Learning what a Chitinophaga response regulator wants from an antibody

The target is a response regulator transcription factor from Chitinophaga, or perhaps one domain of it: MKRILVIEDDLLMIHVVELIIQKEGHHADLAYNGKEAAMLLGTYDYDLVIADLKLPFPYLDDLSAQLRNQRARRPMPVILVLPAYFVMDSISSWFGMEAEEIIIRPFSPVELTSKIQALLN
The first parent sequence is an antibody Fv, its heavy and light chains each numbered straight through from 1: VH: EVQLVQSGAEVKKPGASVKVSCKASGYPFFLYYMHWVRQAPGQGLEWMGRILAIDGKTNYAQKFQGRVTMTRDTSISTAYMELSRLRSDDTAVYYCARSPLFYWGQGTLVTVSS VL: QSVLTQPPSVSEAPRQRVTISCSGSSSNMEGKSIHWYQQLPGKAPKLLIYYGDRRRAGVSDRFSGSKSGTSASLAISGLQSEDEADYYCAALDDIRGTTVFGGGTKLTVL

A model of the two together, with the target as the first chain:
């Protein structure tokens, strides 16, 4: 069993992702915004982060810095979920991190499951 | 399935340039860095640099600054590495690899000889 | 001369265990993602271990990694003849966007 952080502000989507994670036998903590994500990252160690980057995102730079800091201390792969259209300047700090997997919305449960399995196996 | 297929072997004379291609499939090419790594015969792996496909931004190893140029064409999911002013010690197999160095191409032998 | 130091060669008998070390300065090892690669003769490198201790999907559990301070290790248990290869560590710097490789270690199974 692994601990996964899900960062998603869409109430329906966050629970869909939670169900996918639970079906794979893992635990999901849910953050509906960057502030909640930063608090959870300061409290728990995570084996995977799934970050859905909606724009605008008021704590995005702080979150990116915190994720980089966590990755420097222990293994924590990141799956980035991006909208079909985005402005590069608003998320450029995230590309410097070299996320292990990147998914463009919309995505299927099969696609997300496959990436979770590859990174947590 | 992620695949990286590189262009064929090349023979060059000192002072020439070489441009190696790396065609990607099985993932959204424009979202990832492509790394370039070389290996001289009987030697270890040497990182040359990376390029982000979406905006073309590069980071080069200091050793190759001024001689290496990395580019890409997102319409055909292909990354390129060009090395200029070739010397005999540039003889090596050149690899492309998708970030964070998880998937590798088959390698391209570049031979530099008079 | 590699920034990351590995022994040039190691050898061990079949079915035994071998450890390959990778060390560097604190600026080259601390805060970096450490990966381990296997390279069979004439082939591209194959990722075995990432982030110091996480085994890639499909890699045998005979392979394991660890990282402590300025040192990292790859361990191979139950040695088999097909494990004869060159092994490389790499340090990935997410902040600077750079990577360095160790000098490589030739493993012989005697």
């Amino acid at each position: 069993m692994k601990r996964i952080l899900v960062i998603e502000d869409d109430l329906l989507m966050i629970h869909v992702v939670e169900l996918i994670i639970q079906k794979e036998g893992h635990h999901a903590d849910l953050a509906y915004n960057g502030k909640e994500a930063a608090m959870l990252l300061g409290t728990y160690d995570y084996d995977l982060v799934i970050a859905d980057l909606k724009l605008p995102f008021p704590y995005l730079d702080d979150l990116s810095a915190q994720l980089r800091n966590q990755r420097a201390r222990r293994p924590m792969p990141v799956i980035l979920v991006l909208p079909a259209y985005f402005v590069m300047d608003s998320i450029s700090s995230w590309f410097g991190m070299e996320a292990e997997e990147i998914i463009i919305r919309p995505f299927s449960p099969v696609e997300l499951t496959s990436k979770i399995q590859a990174l947590l196996n | 399935e992620v695949q990286l297929v590189q262009s064929g072997a090349e023979v060059k004379k000192p002072g020439a340039s070489v441009k190696v291609s790396c065609k990607a499939s099985g993932y959204p090419f424009f979202l990832y860095y492509m790394h370039w790594v070389r290996q001289a015969p009987g030697q270890g792996l040497e990182w040359m640099g990376r390029i982000l496909a979406i905006d073309g931004k590069t980071n080069y190893a200091q050793k190759f600054q001024g001689r290496v140029t990395m580019t890409r064409d997102t319409s055909i999911s292909t990354a390129y590495m060009e090395l200029s002013r070739l010397r005999s010690d540039d003889t090596a197999v050149y690899y492309c690899a998708r970030s964070p160095l998880f998937y590798w191409g088959q390698g391209t032998l570049v031979t530099v000889s008079s | 001369q590699s920034v990351l130091t590995q022994p040039p060669s190691v050898s061990e008998a079949p079915r035994q265990r071998v450890t390959i070390s990778c060390s560097g300065s604190s600026s080259n090892m601390e805060g970096k993602s450490i990966h381990w690669y296997q390279q069979l003769p004439g082939k591209a490198p194959k990722l075995l271990i990432y982030y110091g201790d996480r085994r890639r999907a499909g890699v045998s559990d005979r392979f394991s990694g660890s990282k402590s301070g300025t040192s990292a290790s790859l361990a191979i248990s139950g040695l088999q003849s097909e494990d004869e290869a060159d092994y490389y560590c790499a340090a990935l710097d997410d902040i600077r966007g750079t990577t360095v490789f160790g000098g490589g270690t030739k493993l012989t199974v005697l």
Every structure here, and every verdict of better, worse or equal, is a computed prediction and not a laboratory measurement.

1. Start with a single methyl group. Heavy S99, in CDR-H3, lies against the target's E98, and the change is heavy S99T. How would you rate it for affinity? Negative, most likely: the design is predicted to bind worse, and the parent sequence stays as it was. Serine and threonine are both small and polar, and the model does not settle where T99 goes. The contacts therefore leave this result unexplained.

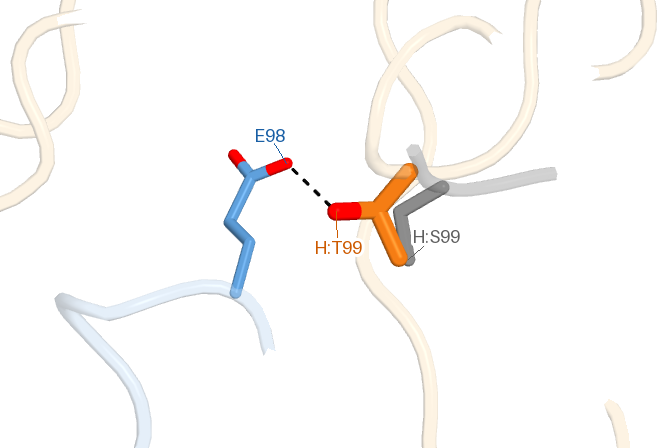
Heavy S99T, with the old side chain in gray, the new one in orange and the target's E98 in blue. Throughout, dashed lines are the polar contacts of just the one model drawn; a bond that most other predictions lack is treated as absent in the text.

2. Heavy H35, in CDR-H1, hydrogen-bonds to the same target residue, E98. Could you say whether heavy H35N is a favourable change for binding the target? No, it is predicted to be unfavourable, and the parent sequence is kept. Asparagine is also polar but smaller, so it may not replace histidine's bond to E98. That is only an inference, since the position of N35 is uncertain in the model.

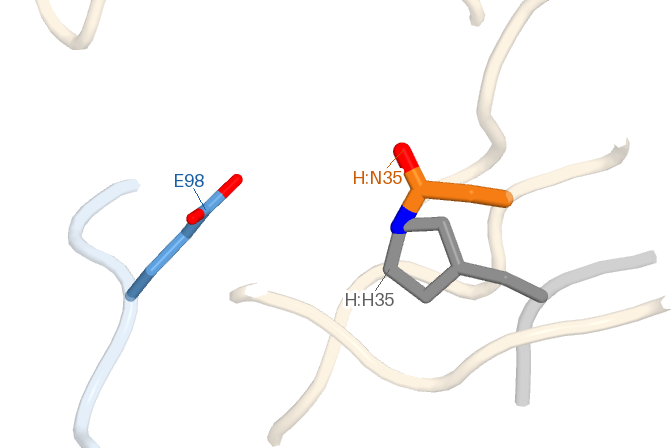
Heavy H35N beside the target's E98.

3. Heavy P100, in CDR-H3, rests against the target's E98 and E100. How does heavy P100K fare compared with the parent sequence? Far better, by prediction, and it becomes the new parent. K100 still covers E98 and E100, and its backbone now hydrogen-bonds to E98. The likely reason is charge: a positive side chain suits two acidic neighbours, even with the target's like-charged R71 close by. Elsewhere, heavy Y32 gains contact with E101, heavy F102 with L119 and light Y51 with M76.

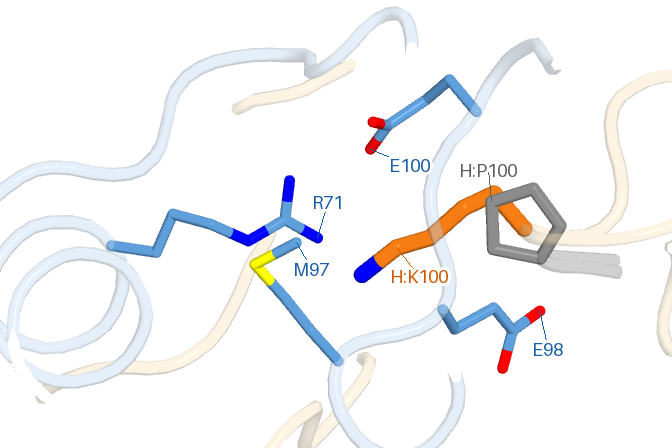
Heavy P100K near the target's R71, M97, E98 and E100.

4. Heavy R50, in CDR-H2, forms a salt bridge with the target's E98. Is binding diminished in the design with heavy R50K? No, it is predicted to be about the same, and the parent sequence is not replaced. K50 makes the same salt bridge. Arginine and lysine are both long and positively charged, which probably explains why the exchange costs nothing and gains nothing.

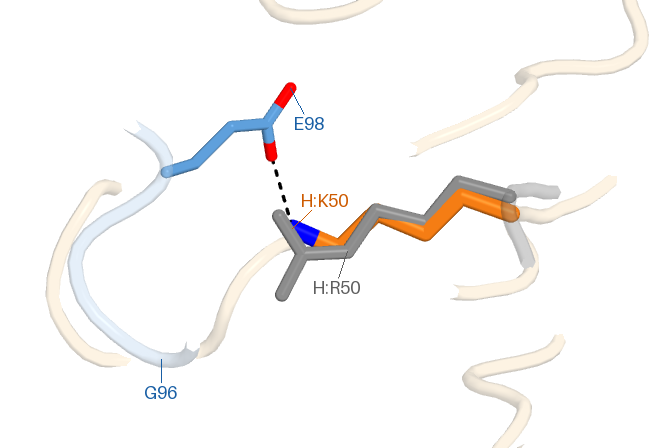
Heavy R50K near the target's G96 and E98.

5. Now the light chain. Light D94, in CDR-L3, forms a salt bridge with the target's R71. Does light D94L leave binding unchanged? No, predicted binding goes down, and by a large margin, so the parent sequence stands. Leucine has no charge to offer R71, and losing that pairing is a plausible cause. The model is unsure where L94 sits, so what replaces the salt bridge is unclear.

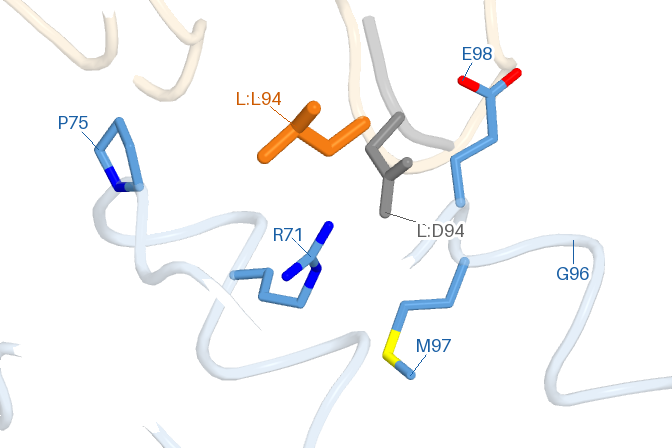
Light D94L near the target's R71, P75, G96, M97 and E98.

6. Three changes arrive together: heavy R50K, heavy S99T and light G52A, the last in CDR-L2. How would you rate the set for affinity? Positive, most likely: this design is predicted to be better and becomes the parent sequence. K50 keeps the salt bridge with the target's E98, and T99 still lies against E98. Neither G52 nor A52 on the light chain has a lasting contact with the target, though light I95 now reaches A72. Heavy R50K alone looked neutral and heavy S99T alone looked worse, the latter before K100 was in place. The gain therefore belongs to the set, and the contacts do not show which change supplies it.

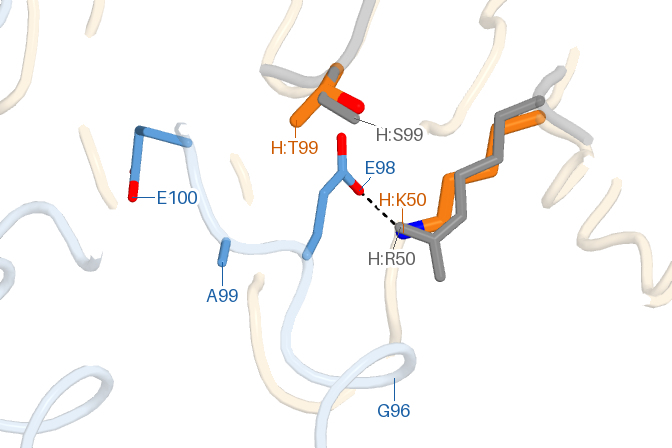
Heavy S99T and heavy R50K near the target's G96, E98, A99 and E100.

7. The next three are heavy L31I in CDR-H1, heavy L52P in CDR-H2 and light I95T in CDR-L3. Is the trio a favourable move for binding the target? No, it is predicted to be unfavourable, and the parent sequence is retained. Heavy I31 stays among the target's nonpolar residues, trading F86 for L82 while keeping F95, I102 and I104. Heavy P52 loses the contact L52 had with F95. Light T95 keeps only a faint touch on A72 and lets go of R68. Reduced nonpolar contact may be the cause, but the three changes cannot be judged separately.

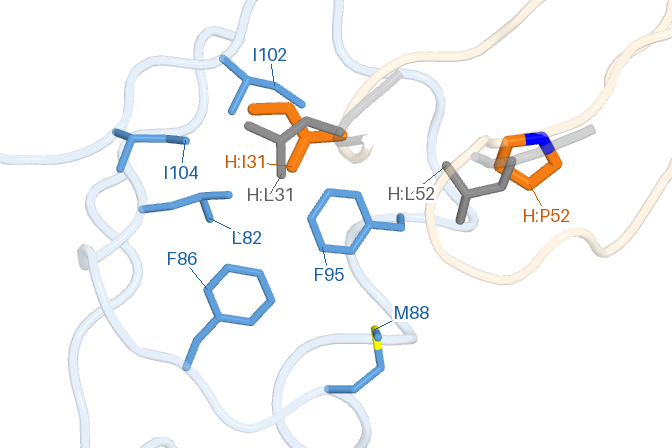
Heavy L31I and heavy L52P near the target's L82, F86, M88, F95, I102 and I104.

8. Light D94L returns, this time in the improved parent sequence, where D94 still pairs with the target's R71. How does the design fare now? Much worse, by prediction, so the parent sequence holds. Here the model does place L94, against R71 and P75. Those contacts seem not to repay the lost salt bridge, an inference that agrees with the earlier test of the same change.

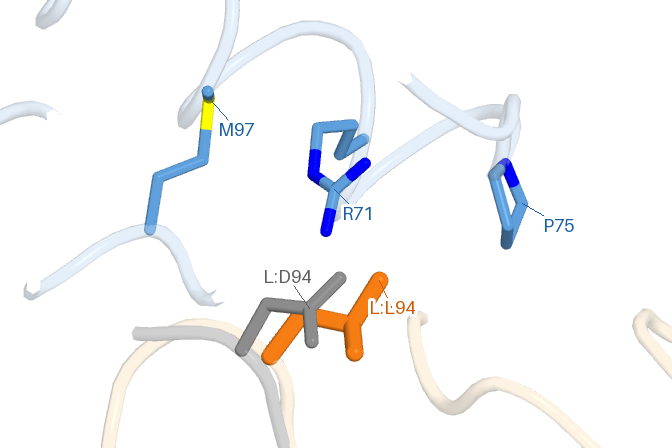
Light D94L near the target's R71, P75 and M97.

9. Back to heavy position 99, where T99 lies against the target's E98. Is binding diminished by heavy T99V? Yes, it is predicted to be diminished, and the parent sequence remains. V99 makes only faint contact with E98, A99 and E100. Valine is about threonine's size but lacks its hydroxyl, so a nonpolar side chain may simply suit this acidic stretch less well. Heavy Y33 also loses its hydrogen bond to the backbone of F95.

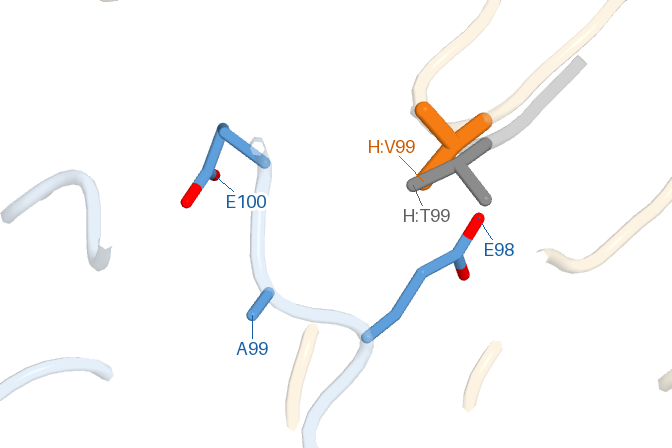
Heavy T99V near the target's E98, A99 and E100.

10. Heavy K100 lies against the target's E98 and E100, and its backbone hydrogen-bonds to E98. Does heavy K100F leave binding unchanged? No, predicted binding falls sharply, and the parent sequence is kept. Phenylalanine is large and aromatic but uncharged, so it cannot answer the acidic pair as lysine can. That fits the earlier gain from proline to lysine, although the placement of F100 is itself uncertain.

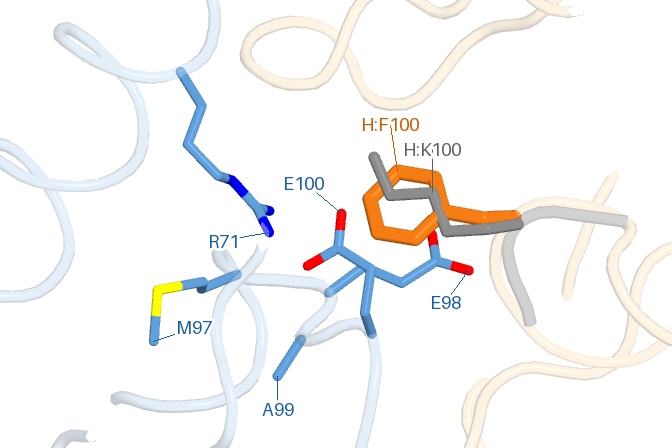
Heavy K100F near the target's R71, M97, E98, A99 and E100.

11. Light Y50 is a framework residue next to CDR-L2. Its side chain lies on the target's L119 and hydrogen-bonds to that residue's backbone. How would you rate light Y50F for affinity? Positive, most likely: the design is predicted to be better and becomes the parent sequence. F50 gives up the hydrogen bond but keeps its place on L119, where a fully nonpolar ring may be the better match. Meanwhile, light R54 gains a hydrogen bond to the backbone of L119, and light Y51 gains one to the backbone of M76.

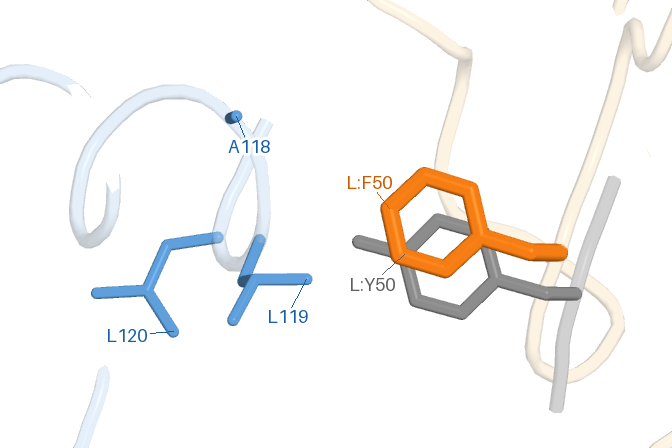
Light Y50F near the target's A118, L119 and L120.

12. Another trio: heavy T99N, light S33G in CDR-L1 and light D94L. Is it favourable for binding the target? Yes, it is predicted to be favourable, and this design becomes the parent sequence. Heavy N99 stays against E98, and its side chain hydrogen-bonds to the backbone of A99. Light G33, like S33, only grazes P75. Light L94 again swaps the salt bridge with R71 for contact with R71 and P75. Since D94L alone was twice predicted to be far worse, its partners or the changed surroundings may offset its cost. The contacts do not show which.

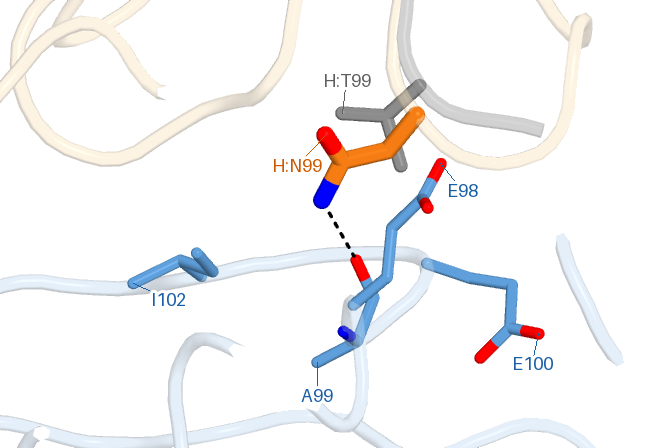
Heavy T99N near the target's E98, A99, E100 and I102.

13. Three light-chain changes follow: K32Y and G33M in CDR-L1, and I95D in CDR-L3. How does this design compare with the parent sequence? It is predicted to fare worse, and the parent sequence stays. Y32 loses K32's slight contact with the target's P75, while M33 settles more firmly on P75. D95 only brushes R68 and leaves A72, which I95 had covered. Replacing a nonpolar side chain with a charged one may hurt here, but the trio does not isolate it. Light F50 also loses its contact with L119.

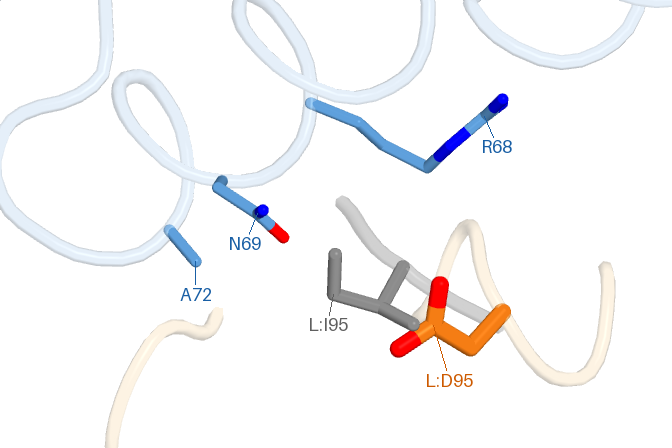
Light I95D near the target's R68, N69 and A72.

14. Last, light G33 alone, which lightly meets the target's P75. Is binding diminished by light G33D? Yes, it is predicted to be diminished, and the parent sequence is unchanged. D33 touches P75 no more than glycine did, and a negative charge probably gains little beside a nonpolar proline. Heavy F102 and light F50 both lose contact with L119, while heavy K100 gains a salt bridge with E100.

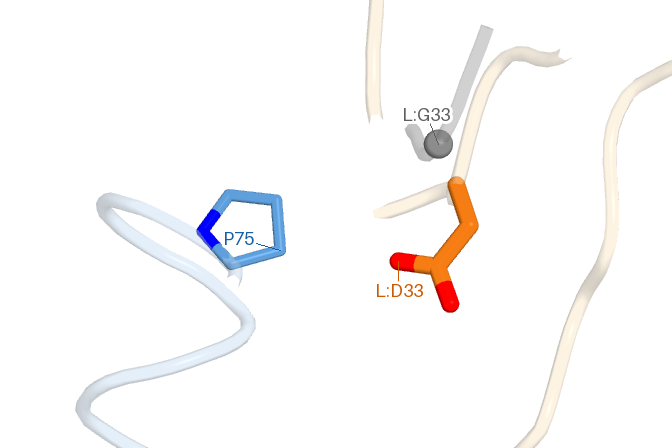
Light G33D beside the target's P75.

The best design overall is the one from the twelfth paragraph, predicted to bind far better than the first parent sequence: VH: EVQLVQSGAEVKKPGASVKVSCKASGYPFFLYYMHWVRQAPGQGLEWMGKILAIDGKTNYAQKFQGRVTMTRDTSISTAYMELSRLRSDDTAVYYCARNKLFYWGQGTLVTVSS VL: QSVLTQPPSVSEAPRQRVTISCSGSSSNMEGKGIHWYQQLPGKAPKLLIFYADRRRAGVSDRFSGSKSGTSASLAISGLQSEDEADYYCAALDLIRGTTVFGGGTKLTVL

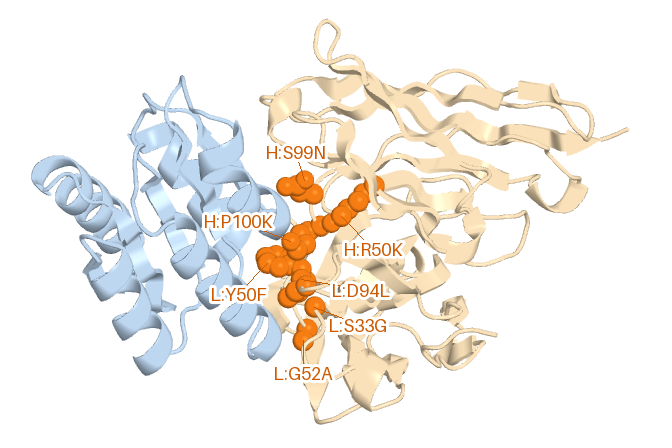
The whole final complex, with the target in pale blue, the antibody in pale orange and the side chains that differ from the start shown as orange spheres.

So what does this target want from a binder? Above all, the predictions favor an answer to its acidic stretch, E98 and E100. Heavy position 100 gives the clearest lesson: lysine is preferred to both proline and phenylalanine. Heavy position 50 wants a positive charge, with arginine and lysine about equal, and heavy position 35 favors histidine over asparagine. At heavy position 99, a small polar side chain looks safer than valine. Asparagine is the current choice, though it was tested only in company.

The target's nonpolar patch, formed by L82, F86, F95, I102 and I104, is met by heavy L31, L52 and I54. Keeping these side chains nonpolar is reasonable, but the one test of L31 and L52 changed both along with a third residue. On the light chain, phenylalanine is favored over tyrosine at position 50, against L119. Isoleucine at position 95 is worth keeping near R68 and A72, since threonine and aspartate appeared only in sets that lost ground. Glycine at position 33 is favored over aspartate.

Light position 94 remains open. Aspartate pairs with R71, and leucine alone looked costly twice, yet leucine belongs to the best design. The predictions advise against making that swap by itself. They also advise against removing the positive charge at heavy position 100 or adding a negative one at light position 33.